Swapping side chains on a nanobody against the Kremen protein 1 kringle domain

A tryptophan sits among other aromatic rings, beside a loop carrying two aspartates, on the kringle domain of human Kremen protein 1. Our binder, a nanobody, meets this site with two loops, CDR2 and CDR3. Every structure and binding outcome here is a prediction, with no measurement behind it.

The target sequence: ECFTANGADYRGTQNWTALQGGKPCLFWNETFQHPYNTLKYPNGEGGLGEHNYCRNPDGDVSPWCYVAEHEDGVYWKYCEIPAC

The starting nanobody: DVQLVESGGGLVQPGGSLRLSCAASGFTLSTLLMGWFRQAPGKEREFIGAIAKRRGITWYAYSEKGRFTISRDNSKNTLYLQMNSLRPEDTAVYYCAASSGHSFLEKYFDYWGQGTLVTVSS

Here is the predicted structure of the unmutated complex.
């Protein structure tokens, strides 16, 4: 699965930020402490849903996801998704 | 050298309106999550609302619902806060802020302006 142009239309199933050295993505129906979640987007807007796939709901430069926050304060990451 | 400079603050009567500006330099405004915060004397800084990267979707704190509007003008690289129906409790220093991330929590905003004082008083 790949994407074009910033990945706003990406609907693939990658659910880790990278295949090697990545972090698992948190589920969009569980990230209610953040603005992008299925309560704010109940109709599948931005490709959100009951899954943890990388998405680009806000039009950033590439798909991303929330990750579990550790002591380093990292709470999201861009996903390394092959381009077409 | 990202810089954010707020302006437009001042004295306004209750029930009045005011538009604050936040001029951005060192980055293209639409590439970051932009937010407005305020801090009343003796209180913690509180979130007012935000406008998303690129798509421009806005979110507002529940207490500010319906009175405040966030917009941006990409040609001037400037963020705005339109405040209507102002009340004395809106008196505060208003800050614009920018984040490369995807959350409204104050700790995730990387860049802050110096603030502009809004006083609502007869």
């Amino acid at each position: 699965e790949c994407f074009t142009a910033n990945g706003a239309d990406y609907r693939g199933t990658q659910n880790w930020t990278a295949l090697q050295g990545g972090k698992p993505c948190l589920f969009w129906n569980e990230t209610f402490q953040h603005p992008y979640n299925t309560l704010k987007y109940p109709n599948g807007e931005g490709g959100l849903g009951e899954h943890n796939y990388c998405r680009n709901p806000d039009g950033d430069v590439s798909p991303w996801c929330y990750v579990a926050e550790h002591e380093d304060g990292v709470y999201w990451k861009y996903c390394e998704i092959p381009a077409c | 050298d990202v810089q954010l400079v707020e302006s437009g603050g001042g004295l306004v009567q209750p029930g009045g309106s005011l538009r604050l500006s936040c001029a951005a330099s060192g980055f293209t405004l639409s590439t970051l999550l932009m937010g407005w915060f305020r801090q009343a004397p003796g209180k913690e800084r509180e979130f007012i609302g935000a406008i998303a990267k690129r798509r421009g979707i806005t979110w507002y704190a529940y207490s500010e619902k319906g009175r405040f509007t966030i917009s941006r003008d990409n040609s001037k690289n400037t963020l705005y806060l339109q405040m209507n129906s102002l009340r004395p409790e809106d008196t505060a220093v208003y800050y614009c802020a920018a984040s490369s991330g995807h959350s409204f929590l104050e700790k995730y905003f990387d860049y802050w302006g110096q603030g502009t004082l809004v006083t609502v008083s007869s």

Numbering runs sequentially along each chain, not by an antibody scheme. Each mutant is made from the working design, the best so far, and compared with it.

1. With tyrosine in place of Arg54 and arginine in place of Lys107, predicted binding surpasses that of the starting design. In CDR2, Arg54 lay against the target's Gly59, whereas the ring rests on its Asp60 and Val61. In CDR3, arginine keeps the positive charge and the salt bridge to target Glu69. Either swap could be responsible, and both carry forward.

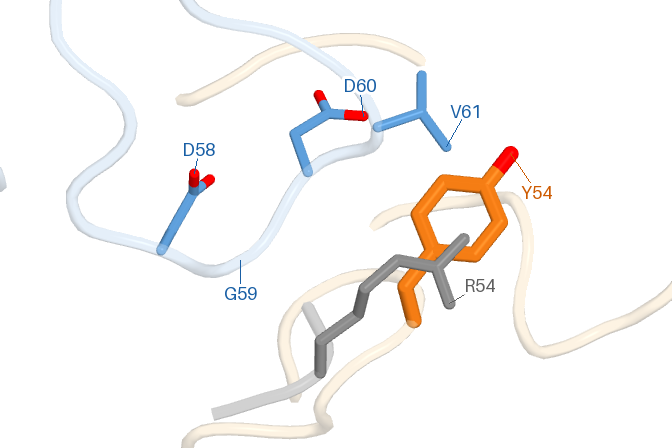
Tyrosine (orange) in place of Arg54 (gray), with target residues Asp58 to Val61 in blue. Only one of the repeated predictions is pictured each time, with dashes for its possible hydrogen bonds; a bond that most other predictions lack is treated as absent in the text.

2. Putting serine in place of Ala52 and tyrosine in place of Phe104 makes modelled binding stronger. Serine, like alanine, only grazes the target. The CDR3 tyrosine still leans on target Pro35, and its added hydroxyl allows a hydrogen bond to target Lys40. The binder's Arg55 and Trp59 also gain hydrogen bonds, so the benefit may be spread out. Both swaps stay.

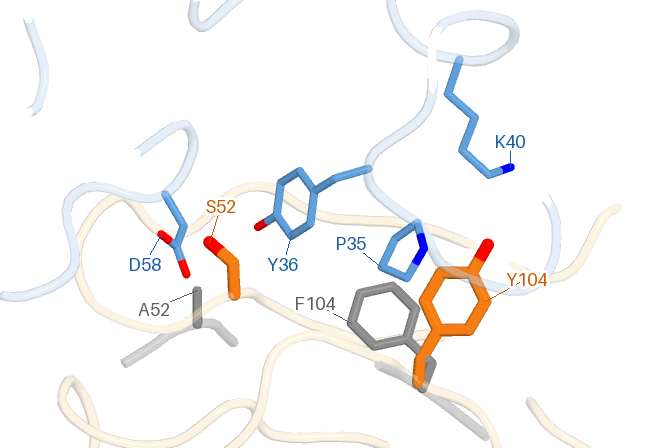
Tyrosine at 104 and serine at 52, with target Pro35, Tyr36, Lys40 and Asp58.

3. Here we examine tyrosine in place of Ser52. Computed binding is greatly diminished. The CDR2 serine sat at the edge of target Tyr36 and Asp58, and the mutant cannot be placed reliably on the target. There may be too little room for a ring.

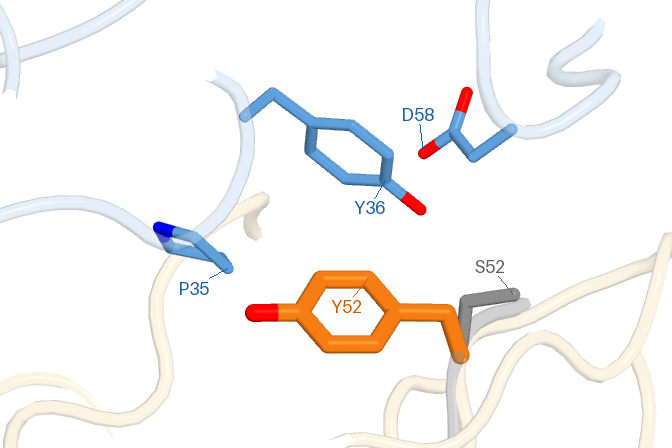
Tyrosine in place of Ser52, with target Pro35, Tyr36 and Asp58.

4. The mutant with leucine in place of Ser100 is expected to bind much less strongly. This CDR3 serine merely brushes target Trp76, yet with leucine no convincing complex emerges. So faint a contact doesn't explain the loss.

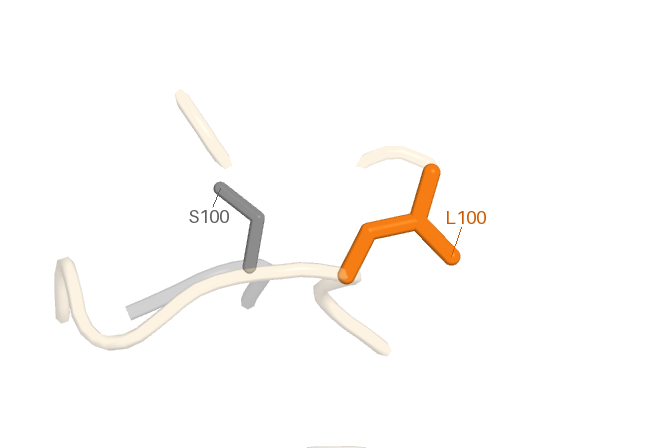
Leucine in place of the binder's Ser100.

5. With lysine in place of Tyr54 and serine in place of Leu105, predicted binding trails far behind the working design. The ring covered target Gly59 and Asp60, and the CDR3 leucine met target Gln33. Lysine might seem a natural partner for an aspartate, but the mutant finds no dependable fit. Lost packing at either position could be why.

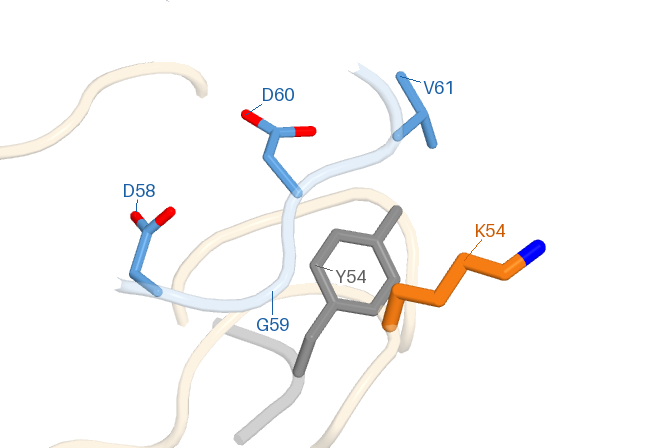
Lysine in place of Tyr54, with target Asp58 to Val61.

6. Putting arginine in place of Tyr54 and leucine in place of Tyr104 makes modelled binding weaker. Arginine touches target Gly59 but misses Asp60, while leucine keeps target Pro35 but cannot hydrogen bond to Lys40. The binder's Arg55, Trp59 and His102 each lose a hydrogen bond too. The two swaps' effects can't be separated.

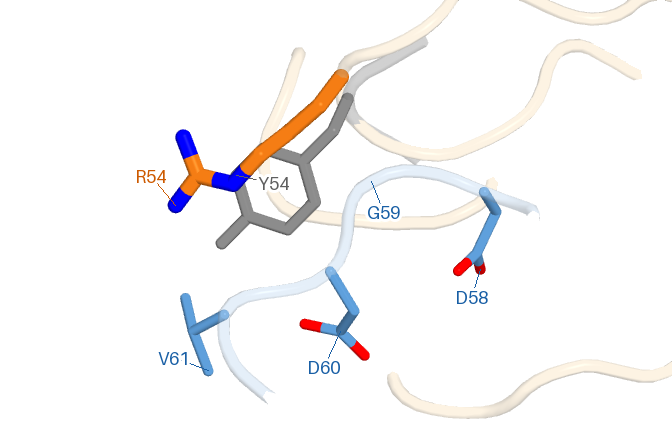
Arginine in place of Tyr54, with target Asp58 to Val61.

7. Next come phenylalanine in place of Tyr104 and leucine in place of Tyr108. Computed binding is diminished. Phenylalanine lacks the hydroxyl that reached target Lys40. Tyr108, also in CDR3, lay against target His34, Glu69 and Tyr75 and hydrogen bonded to the glutamate, whereas leucine retains only Tyr75. The missing polar contacts may contribute.

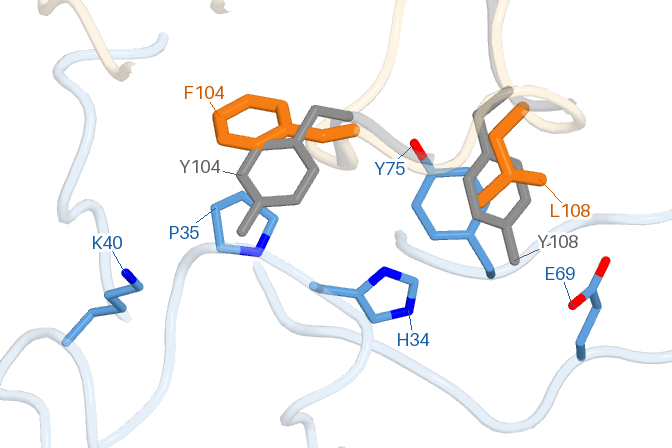
Leucine at 108 and phenylalanine at 104, with target His34, Pro35, Lys40, Glu69 and Tyr75.

8. The mutant with serine in place of Tyr54 and leucine in place of Tyr108 is expected to bind far less strongly. Ser54 hydrogen bonds to the target backbone at Asp58 and Gly59 but no longer covers Asp60. Leucine again touches only target Tyr75. The new bonds apparently can't make up for removing two rings.

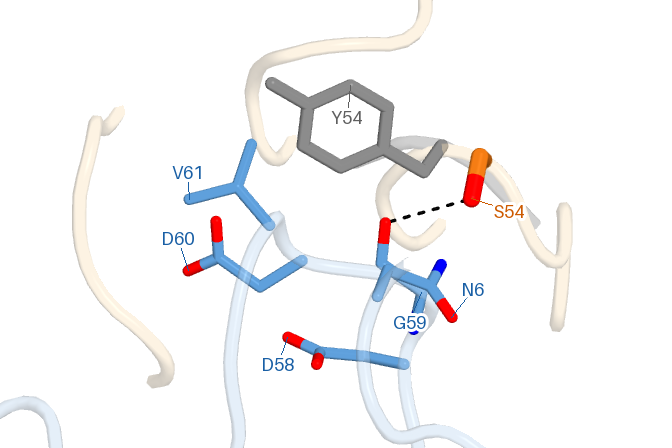
Serine in place of Tyr54, with target Asn6 and Asp58 to Val61.

9. With isoleucine in place of Trp59, predicted binding falls far short of the working design. This CDR2 tryptophan rests on target Pro35 and Tyr36 and hydrogen bonds to target Tyr41. Isoleucine scarcely reaches any of them. As the only swap, it suggests that the site rewards the indole's broad face, its hydrogen bond donor, or both.

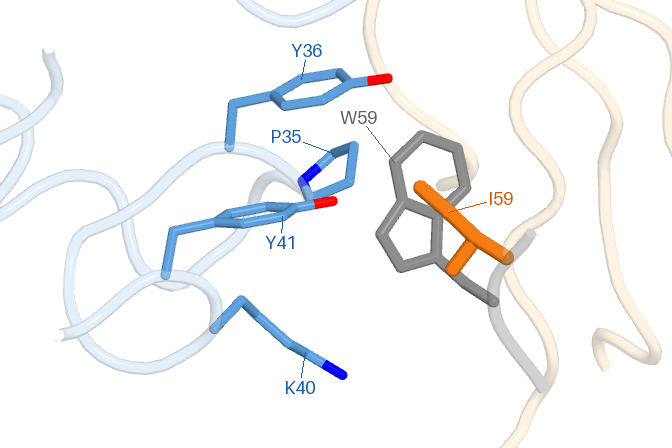
Isoleucine in place of Trp59, with target Pro35, Tyr36, Lys40 and Tyr41.

10. Tyrosine in place of Phe109 makes modelled binding slightly stronger. Neither ring keeps steady contact with the target from this CDR3 position, so the interface offers no explanation. The swap joins the working design, in whose model Tyr104 no longer bonds to target Lys40.

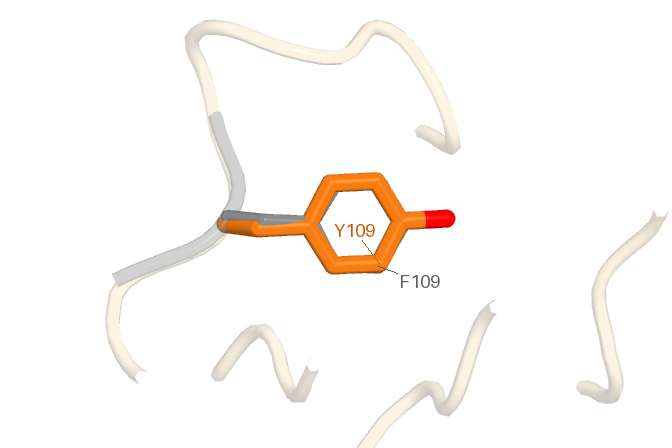
Tyrosine in place of the binder's Phe109.

11. Now consider leucine in place of both Arg55 and Tyr104. Computed binding is essentially unaffected. In CDR2, Leu55 gives up arginine's hydrogen bond to the backbone of target Pro57 but keeps the backbone-to-backbone bond with target Asp58, which uses no side chain. Leu104 still meets target Pro35. These surviving contacts seem sufficient, though neither swap is kept.

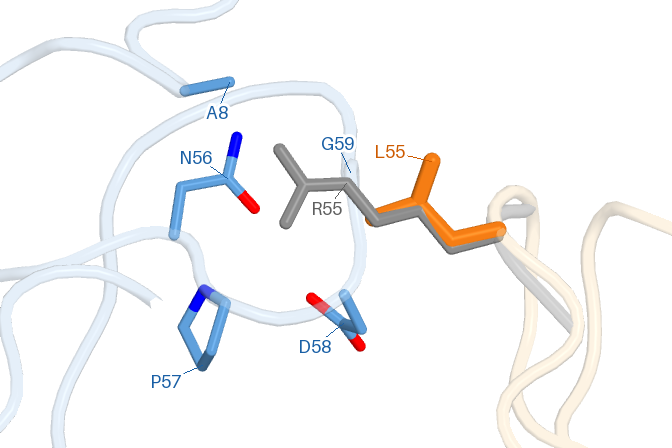
Leucine in place of Arg55, with target Ala8 and Asn56 to Gly59.

12. The mutant with lysine in place of Tyr54 and valine in place of Ser103 is expected to bind much less strongly. The CDR3 serine nestled against target His34 and Tyr75, hydrogen bonding to the first and, through its backbone, the second. Valine is bulkier and has no hydroxyl. No trustworthy complex results, but that also happened in the earlier mutant carrying Lys54, so valine's share is uncertain.

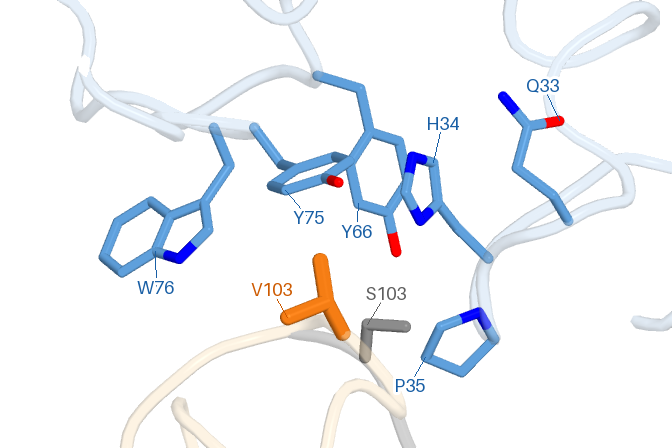
Valine in place of Ser103, with target residues including His34 and Tyr75.

13. With isoleucine in place of Ser100, predicted binding resembles that of the working design. Both side chains just skim target Trp76, and serine stays. Isoleucine is as large as leucine, so size alone cannot account for leucine's result here.

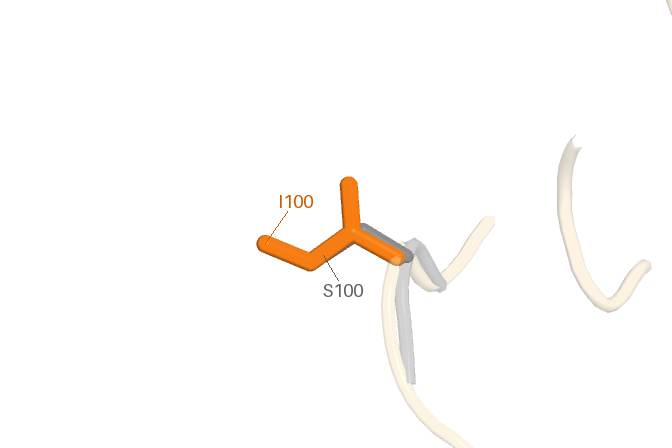
Isoleucine in place of the binder's Ser100.

14. Putting leucine in place of His102 and methionine in place of Tyr104 makes modelled binding far weaker. The CDR3 histidine sat against target Trp64, Tyr66 and Trp76 while hydrogen bonding to target Asp58, Asp60 and Trp64. Tyr104 touched only target Pro35. The mutant has no reliable placement, plausibly because leucine cannot make histidine's polar bonds, although methionine may contribute.

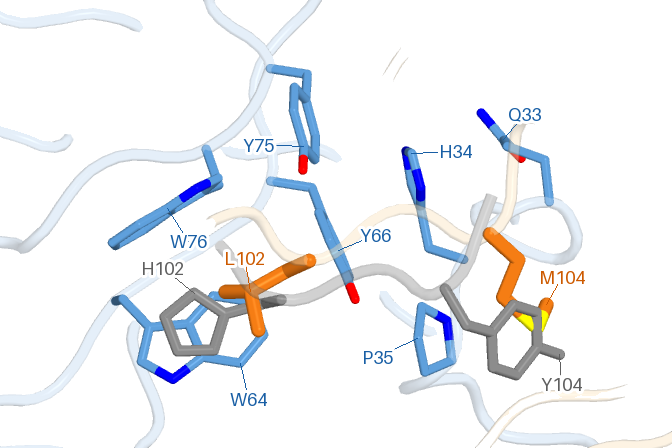
Leucine at 102 and methionine at 104, with target residues including Pro35, Trp64, Tyr66 and Trp76.

15. Here we examine methionine in place of Leu105 and leucine in place of Tyr108. Computed binding is about the same. Methionine, similarly hydrophobic, preserves the contact with target Gln33, while Leu108 holds target Tyr75 but loses His34 and Glu69. Tyr108's extra contacts therefore look dispensable, at least in this pairing. Neither swap carries forward.

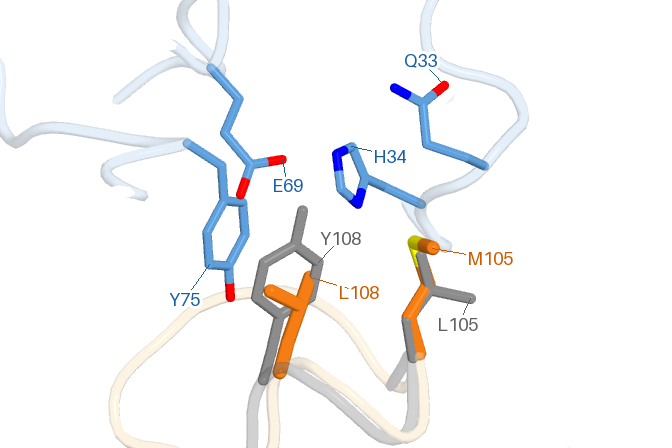
Leucine at 108 and methionine at 105, with target Gln33, His34, Glu69 and Tyr75.

16. The mutant with methionine in place of Trp59 and tryptophan in place of Ser99 is expected to bind far less strongly. It removes the ring from target Pro35 and Tyr36 and adds bulk in CDR3, where serine hardly reached target Tyr75. No credible bound arrangement appears, perhaps through lost packing, crowding or both.

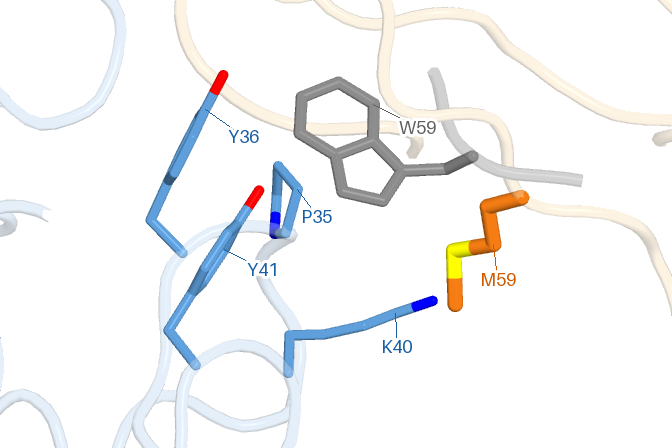
Methionine in place of Trp59, with target Pro35, Tyr36, Lys40 and Tyr41.

17. With methionine in place of Trp59 and histidine in place of Leu105, predicted binding lags far behind the working design. Methionine meets target Lys40 instead of Pro35, Tyr36 and Tyr41, and histidine lets go of target Gln33. Both may hurt, though the isoleucine mutant at 59 suggests that losing tryptophan could suffice.

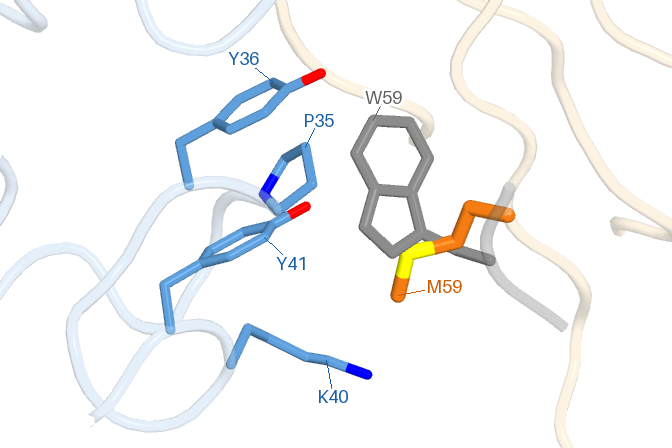
Methionine at binder position 59, with target Pro35, Tyr36, Lys40 and Tyr41.

The best design overall is mutant 10, which carries Ser52, Tyr54, Tyr104, Arg107 and Tyr109. It is predicted to bind far better than the starting nanobody, and its interface is modelled with confidence.

Its sequence: DVQLVESGGGLVQPGGSLRLSCAASGFTLSTLLMGWFRQAPGKEREFIGAISKYRGITWYAYSEKGRFTISRDNSKNTLYLQMNSLRPEDTAVYYCAASSGHSYLERYYDYWGQGTLVTVSS

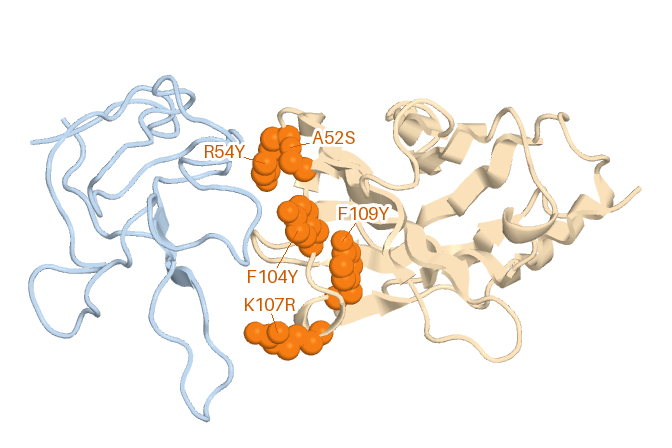
The final complex, with the target pale blue, the binder pale orange and the changed side chains as orange spheres.

So what does this target want? In CDR2, the predictions most clearly favor tryptophan at 59, spanning target Pro35, Tyr36 and Tyr41. Paired swaps also point to tyrosine at 54, over target Gly59 and Asp60, and to histidine at 102, a polar ring suited to the site's aromatics and aspartates. Around these, the best design has a small hydrogen bonding serine at 103, a hydrophobic side chain at 105, and positive charges at 53 and 107 facing target Asp60 and Glu69, though neither charge was ever removed.

Binder positions 55, 104 and 108 accept leucine in some pairings. The predictions argue against a large ring at 52, leucine at 100 and a smaller, nonaromatic side chain at 59. Less certainly, they also discourage lysine, arginine or serine at 54, nonpolar replacements at 102 and 103, and polar ones at 105.